# A helical minibinder against bacterial tRNA-specific adenosine deaminase

The target is bacterial tRNA-specific adenosine deaminase, which converts adenosine to inosine in a tRNA anticodon. The site combines the target's N-terminal helix, nearby strands and loops, and the beginning of a later helix. An 84-residue minibinder lays its first two helices across this surface.

Target sequence: MKVSDDLWYMQMALEEANRAYKLDEVPIGAVIVGPQGEVLAKECNFKEKNNDPCGHAEILAIKAAAQKIGDWRLINSTLYVTLEPCPMCLAAMVQARVKRVVFGAYDSKGGALSLNYNLYKDNRLNHAFKVTGGILHFECSKLLSTFFREKRGKYSYKQG

Starting binder sequence: DYIEEAIDRAGKAAYLVEENDYLSDKEKKEYRKAYLEMMKAILKFEEEPDNPEKVKEFKKQLKKAGKLAESKLAKAKRKERRRQ

Predicted structure:
């Protein structure tokens, strides 16, 4: 796998993260790429607008990609996401049969790998995949820190 | 593979350096620069994978970034213990 390809697709995911930012959603974006390099889905975080506690970019991207190909199995696909996936999303990737996951910034508070919920390599499950972090780490991390810094000033008006 | 593992280690180190309370902004910026130079060297190698100077350069930059992260995190840990 070429690093230049991973950077290209992660940049697409970052564009989706910026779309979430403009929607006043946590700026996380995801892109799913098929085995021929085709983009199957581009989604961003969308929890607040729909009151959807599972409205993570990864979940929305998995659903959209499955609809596009007409199959719940995303065989030989790669999922790019700007933030370390949470345990829910990692489990969804197992269910979707994703081959490879690439993420940008690490998340010590909610990220599955950081919390030692390593479902991608649990041999008790019927699917495993490779996970690589750090692609566009600083860009992905800066967007998040900028978003939450701005929110600290706003939360006092909204009562949290 | 070898490059993917190096990027993953460097990205995790970037996170640990950026979140560390015992490192100055200057020290954090030094690591960020080394990480970005490493990424540039990897991309240049991918453009010319058969060029021995590109291979030598990316390996040099991988080693430099790794040593810098190790040094800064070790220094931060010593500062943390003294504050105990």
């Amino acid at each position: 796998m070429k690093v230049s390809d991973d950077l290209w697709y992660m940049q697409m995911a970052l564009e989706e993260a910026n779309r979430a930012y403009k929607l006043d959603e946590v700026p996380i974006g995801a892109v799913i790429v098929g085995p021929q390099g085709e983009v199957l889905a581009k989604e961003c975080n969308f929890k607040e607008k729909n009151n959807d506690p599972c409205g993570h970019a990864e979940i929305l991207a998995i659903k959209a990609a499955a609809q596009k190909i007409g199959d719940w199995r995303l065989i030989n696909s790669t999922l790019y996401v700007t933030l370390e996936p949470c345990p829910m999303c990692l489990a969804a990737m197992v269910q979707a049969r994703v081959k490879r996951v690439v993420f940008g910034a690490y998340d010590s508070k909610g990220g599955a790998l950081s919390l030692n919920y390593n479902l991608y390599k649990d041999n008790r499950l019927n699917h495993a995949f490779k996970v690589t972090g750090g692609i566009l780490h600083f860009e992905c991390s800066k967007l998040l820190s900028t978003f939450f810094r701005e929110k600290r000033g706003k939360y006092s008006y909204k009562q949290g | 593979d070898y490059i993917e593992e190096a990027i993953d280690r460097a990205g995790k180190a970037a996170y640990l350096v950026e979140e560390n309370d015992y490192l100055s902004d200057k020290e954090k910026k030094e690591y960020r620069k080394a990480y970005l130079e490493m990424m540039k060297a990897i991309l240049k190698f991918e453009e010319e994978p058969d060029n021995p100077e590109k291979v030598k350069e990316f390996k040099k930059q991988l080693k430099k970034a790794g040593k810098l992260a190790e040094s800064k995190l070790a220094k931060a840990k010593r500062k943390e213990r003294r504050r105990q």

Every structure and binding effect described here is predicted by computation, not measured. Each round alters the best design so far, and all changes are to the binder.

## The second helix at Val3 and Phe138

Round 1 tries Ile42Gln, replacing a second-helix residue that rests against the target's Val3. Introduced into the starting design, it produces a large loss in predicted binding. No reliable bound arrangement emerges, but a polar amide is probably a poor partner for valine's hydrocarbon side chain.

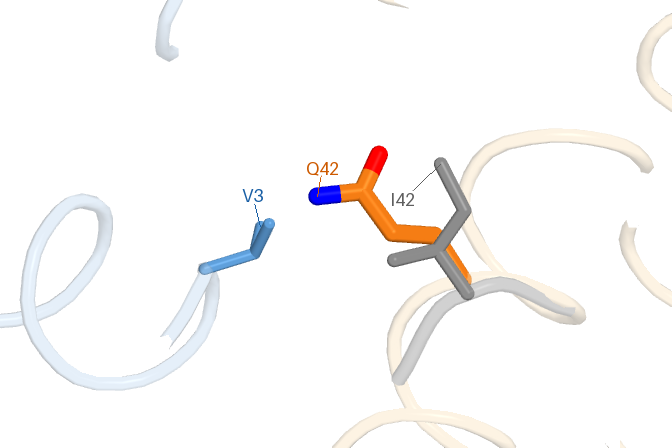
Ile42Gln is overlaid on the earlier pose, with the old side chain gray, the new one orange and the target's Val3 blue. Each close-up shows one of several predicted models, with close polar atoms joined by dashes; the text counts only contacts that most of the models share.

Round 2 makes Arg32Trp on the same helix, where arginine lies against the target's Phe138. Predicted affinity goes down, and the binder's placement becomes uncertain. Aromatic rings often pair well, but this space may suit a flexible chain better than a rigid indole.

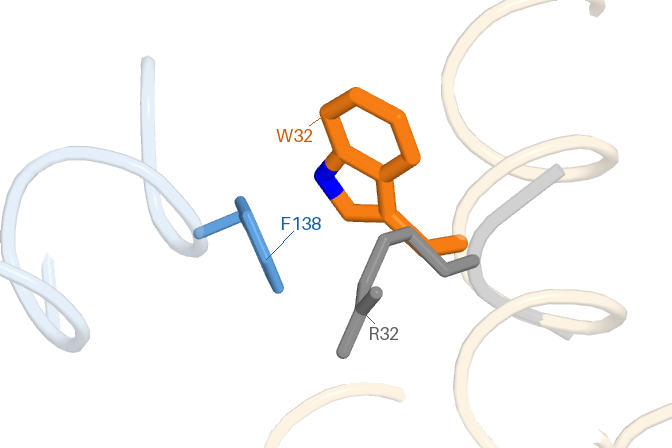
Arg32Trp is shown beside the target's Phe138.

## The first helix and its neighbors

Round 3 combines Glu4Ser + Glu18Asp. Glu4 forms salt bridges with the target's Arg100 and Lys130 but sits near its negatively charged Asp6, while Glu18 leans on the target's Phe138. As far as predicted binding goes, the pair is neutral and is not kept. Ser4 only grazes the target's Thr132, and Asp18 its His137 and Phe138. Relief from charge repulsion may offset the lost contacts.

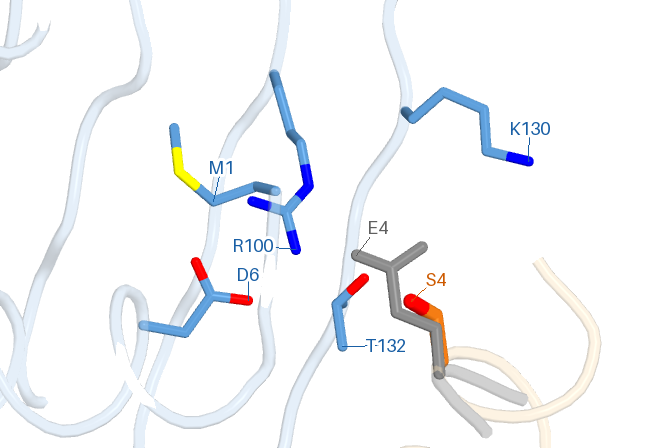
Glu4Ser is shown with the target's Met1, Asp6, Arg100, Lys130 and Thr132.

Round 4 tries Tyr15Ile + Arg32Phe. Tyr15 lies against the target's Tyr106 and Ser108, hydrogen-bonding to the latter, and Arg32 meets its Phe138. Together the changes produce a large loss in modelled binding, with no dependable complex. Both remove polar groups, and either could be responsible.

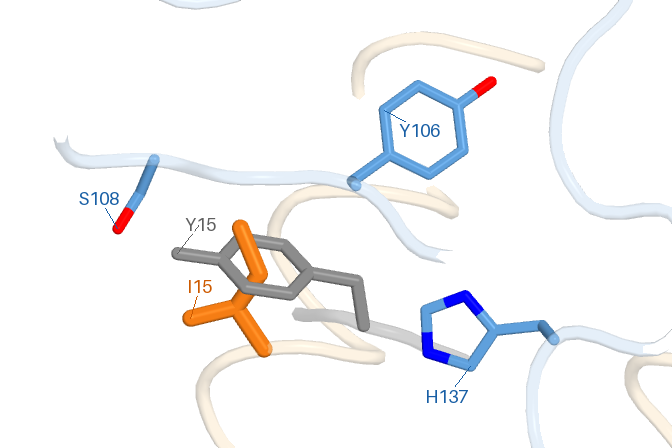
Tyr15Ile is shown with the target's Tyr106, Ser108 and His137.

Round 5 makes Lys12Tyr, where lysine runs alongside the target's Tyr106. Computed affinity stays flat, so lysine remains. Tyr12 touches the same residue, suggesting that a ring offers little beyond what lysine's hydrocarbon stem provides.

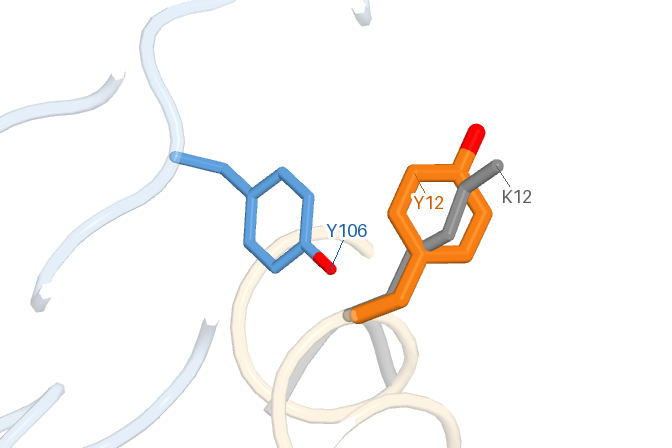
Lys12Tyr is shown beside the target's Tyr106.

Round 6 tries Asp8His. The aspartate hydrogen-bonds to the target's Tyr106 and to the backbone of its Gly133. For predicted binding, the change is neutral and is set aside. Histidine keeps both partners and adds packing against the target's Phe103 and Tyr106, so extra contact does not automatically help.

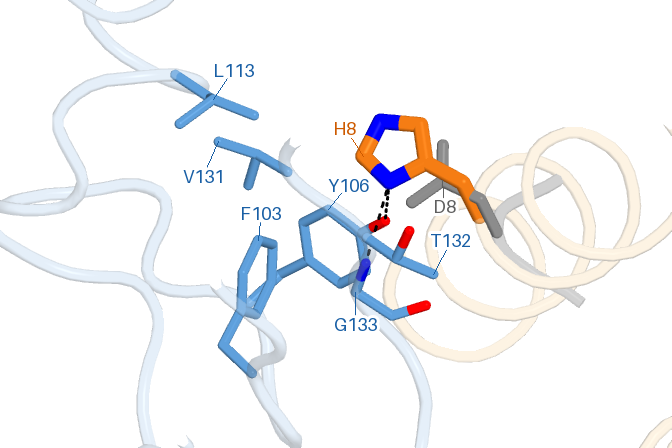
Asp8His is shown among target residues including Phe103, Tyr106 and Gly133.

Round 7 makes Asn20Ser in the loop after the first helix, at a position with no lasting target contact. It produces no net change in expected binding. Serine also stays clear of the target, which probably explains the result.

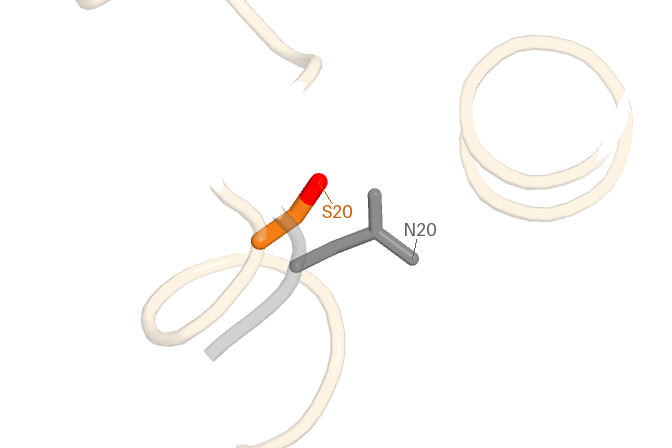
Asn20Ser is shown with no target residue close enough to draw.

Round 8 pairs Asp8Gln + Ala14Phe. Asp8 bonds to the target's Tyr106 and Gly133, while Ala14 tucks against its His137 and Phe138. Predicted affinity falls sharply, and the binder has no convincing placement. Phenylalanine may overfill a space suited to a methyl group, though the glutamine could also contribute.

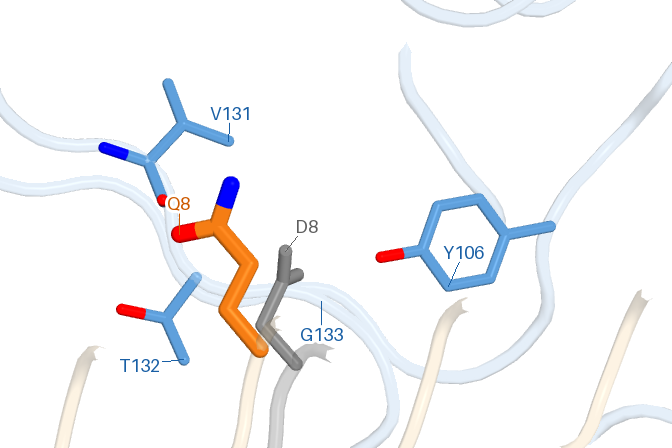
Asp8Gln is shown with the target's Tyr106, Val131, Thr132 and Gly133.

Round 9 tries Tyr15Gln + Ile42Tyr, altering the contacts with the target's Tyr106 and Ser108 and with its Val3, respectively. As far as modelled binding goes, the pair is detrimental. The new contacts cannot be read reliably. Tyrosine may crowd Val3, but this round does not separate the changes.

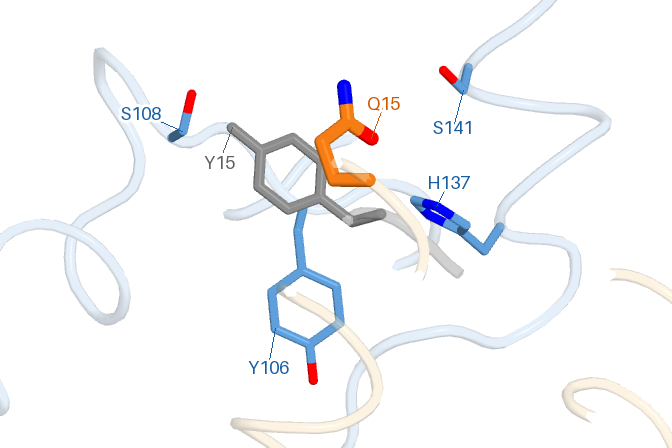
Tyr15Gln is shown with the target's Tyr106, Ser108, His137 and Ser141.

## The target's N-terminus and adjacent strands

Round 10 makes Glu46Met. This second-helix glutamate sits against the target's Lys2 and Val3, hydrogen-bonding to the backbone of Val3 and Ser4 and to the Ser4 side chain. Computed affinity drops, and the bound arrangement is uncertain. A carboxylate suits the exposed backbone NH groups at the start of a helix, a role methionine probably cannot fill.

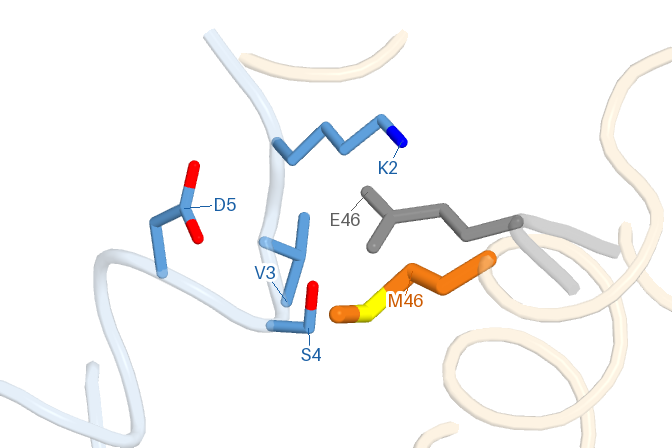
Glu46Met is overlaid on the earlier pose beside the target's Lys2, Val3, Ser4 and Asp5.

Round 11 combines Glu4Asn + Glu46Arg, replacing the glutamate that pairs with the target's Arg100 and Lys130 and the one that holds its N-terminal backbone. The pair produces a large loss in predicted binding, leaving no trustworthy complex. Arginine's side chain cannot accept the hydrogen bonds that Glu46 does, a plausible cause, although Asn4 may share the blame.

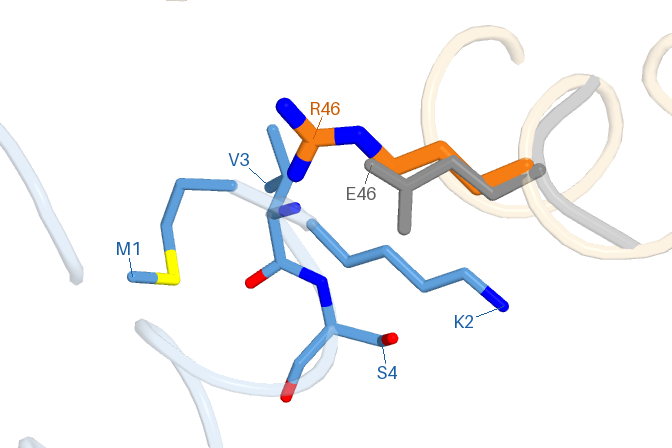
Glu46Arg is overlaid on the earlier pose beside the target's Met1, Lys2, Val3 and Ser4.

Round 12 tries Asp1Ser at the binder's tip, which just brushes the target's Lys130. For expected binding, it is neutral. Serine makes no persistent contact, so the original touch probably matters little.

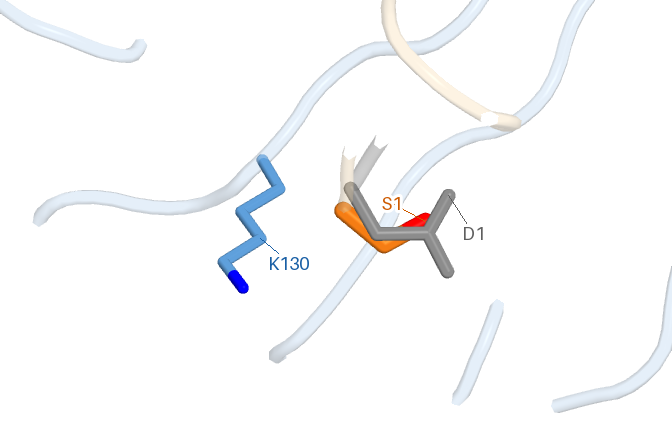
Asp1Ser is shown near the target's Lys130.

Round 13, still working from the starting design, makes Asp8Tyr + Tyr35Leu. Asp8 bonds to the target's Tyr106 and Gly133, while Tyr35 bonds to the backbone of its Gly134 and rests on its Phe138. Predicted affinity falls steeply, with no well-defined docking. Leucine lacks the hydrogen-bonding hydroxyl and Tyr8 may be too bulky, so either could explain the loss.

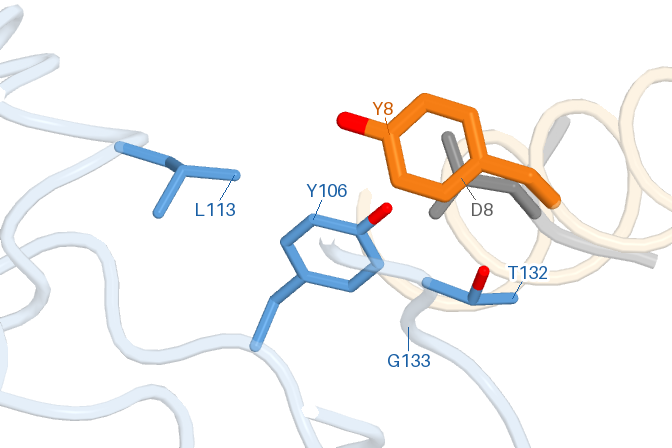
Asp8Tyr is overlaid on the earlier pose beside the target's Tyr106, Leu113, Thr132 and Gly133.

Round 14 tries Asp8Ser, again replacing the partner of the target's Tyr106 and Gly133. Introduced into the best design so far, it produces a gain in predicted binding and is carried forward. Ser8 bonds to the Gly133 backbone and uses its own backbone to bond to Tyr106. A small, uncharged hydroxyl may fit especially well here. Losing the charge seems insufficient by itself, since histidine brings no gain.

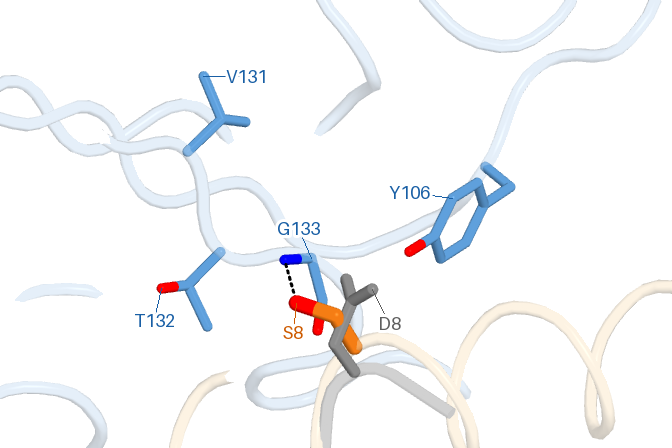
Asp8Ser is shown with the target's Tyr106, Val131, Thr132 and Gly133.

Round 15 makes Glu4Arg. In the Ser8 design, Glu4 pairs with the target's Arg100, touches its Thr132 and remains close to its Asp6. As far as modelled binding goes, the change is beneficial, and it is kept. Arg4 forms a salt bridge with Asp6, bonds to the target's Met1 backbone and still touches Thr132. These interactions apparently outweigh its closeness to the positive Arg100.

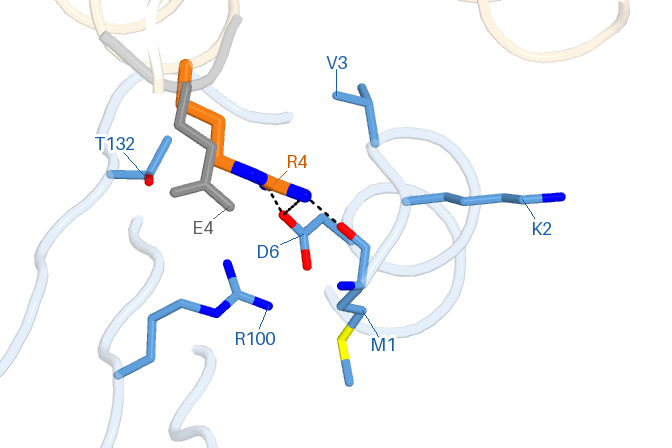
Glu4Arg is shown among target residues including Met1, Asp6, Arg100 and Thr132.

## Behind the binding face

Round 16 tries Ser71Ala on the third helix, where serine has no regular contact with the target. Computed affinity holds level, and serine stays. Alanine makes no steady contact either, consistent with a position outside the interface.

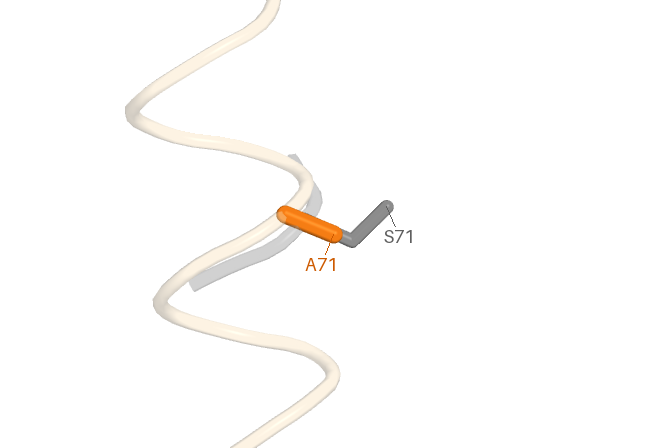
Ser71Ala is shown with no target residue within drawing range.

Round 17 makes Tyr31Met at a second-helix position that also lacks sustained target contact. It produces a loss in predicted binding and is discarded. Met31 does not engage the target, but the binder's Glu18 loses its packing against the target's Phe138. Tyr31 may therefore help hold the binding helices in position.

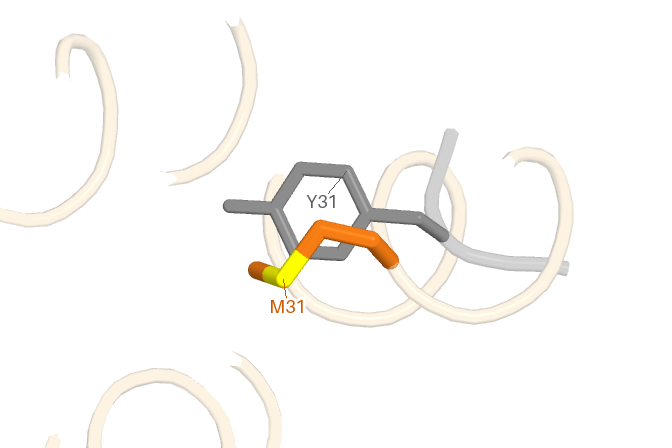
Tyr31Met is shown with no target residue near enough to include.

## Around the target's His137 and Phe138

Round 18 combines Tyr15Gln + Arg32Lys. Tyr15 contacts the target's Tyr106 and Ser108, and Arg32 its Phe138. Predicted affinity goes up, and both changes are kept. Gln15 now lies against the target's Tyr106 and His137, while Lys32 preserves the Phe138 contact. New hydrogen bonds link the binder's Lys12 to the target's Ser114, and the binder's Glu18 to the target's His137 and Ser141.

The slimmer side chains may let the first helix settle differently, though neither change can be credited alone. The result also points toward Ile42Tyr as the problem in round 9, with the caution that the surrounding sequence differs.

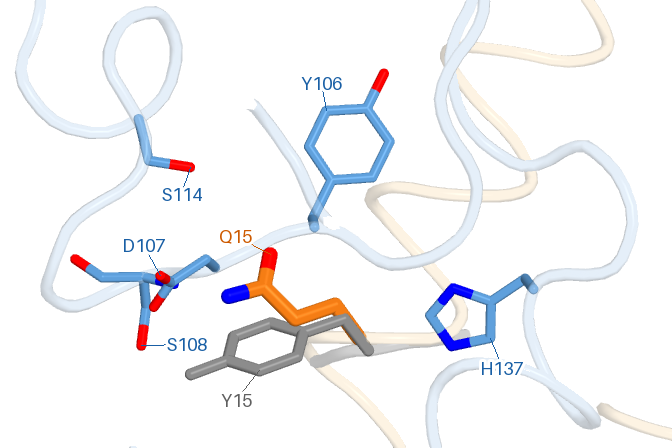
Tyr15Gln is shown with the target's Tyr106, Asp107, Ser108, Ser114 and His137.

## The whole interface

The best design overall carries Glu4Arg + Asp8Ser + Tyr15Gln + Arg32Lys. It is predicted to bind far better than the starting design, and its interface is modelled with confidence.

Final binder sequence: DYIREAISRAGKAAQLVEENDYLSDKEKKEYKKAYLEMMKAILKFEEEPDNPEKVKEFKKQLKKAGKLAESKLAKAKRKERRRQ

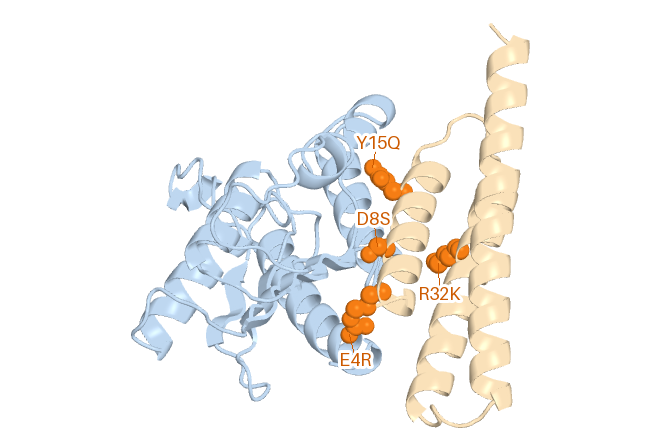
The final complex shows the target in pale blue and the binder in pale orange, with side chains that differ from the start as orange spheres.

On the binder's first helix, the predictions favor arginine at position 4 to reach the target's Asp6, and a small hydrogen-bonding serine at 8 beside its Gly133. Hydrophobic Ile7, never varied, covers the target's Val3 and Ile135, and compact Ala14 meets its His137 and Phe138. The binder's Lys12, Gln15, Glu18 and Glu19 supply long polar side chains for packing and hydrogen bonds, with Gln15 favored in combination with Lys32.

On the second helix, the predictions favor a flexible chain at 32 against the target's Phe138, tyrosine at 35 to reach its Gly134 backbone, and Tyr31 as likely support. The binder's Met39, Ile42 and Leu43 form a hydrophobic patch over the target's Val3 and Leu7, while Glu46 accepts hydrogen bonds from the target's N-terminal backbone.

The predictions argue against glutamine at 42, tryptophan at 32, methionine at 31 and losing the carboxylate at 46. Less certainly, because the evidence comes from paired changes, they also discourage large rings at 8, 14 and 42, and giving up the tyrosine at 35.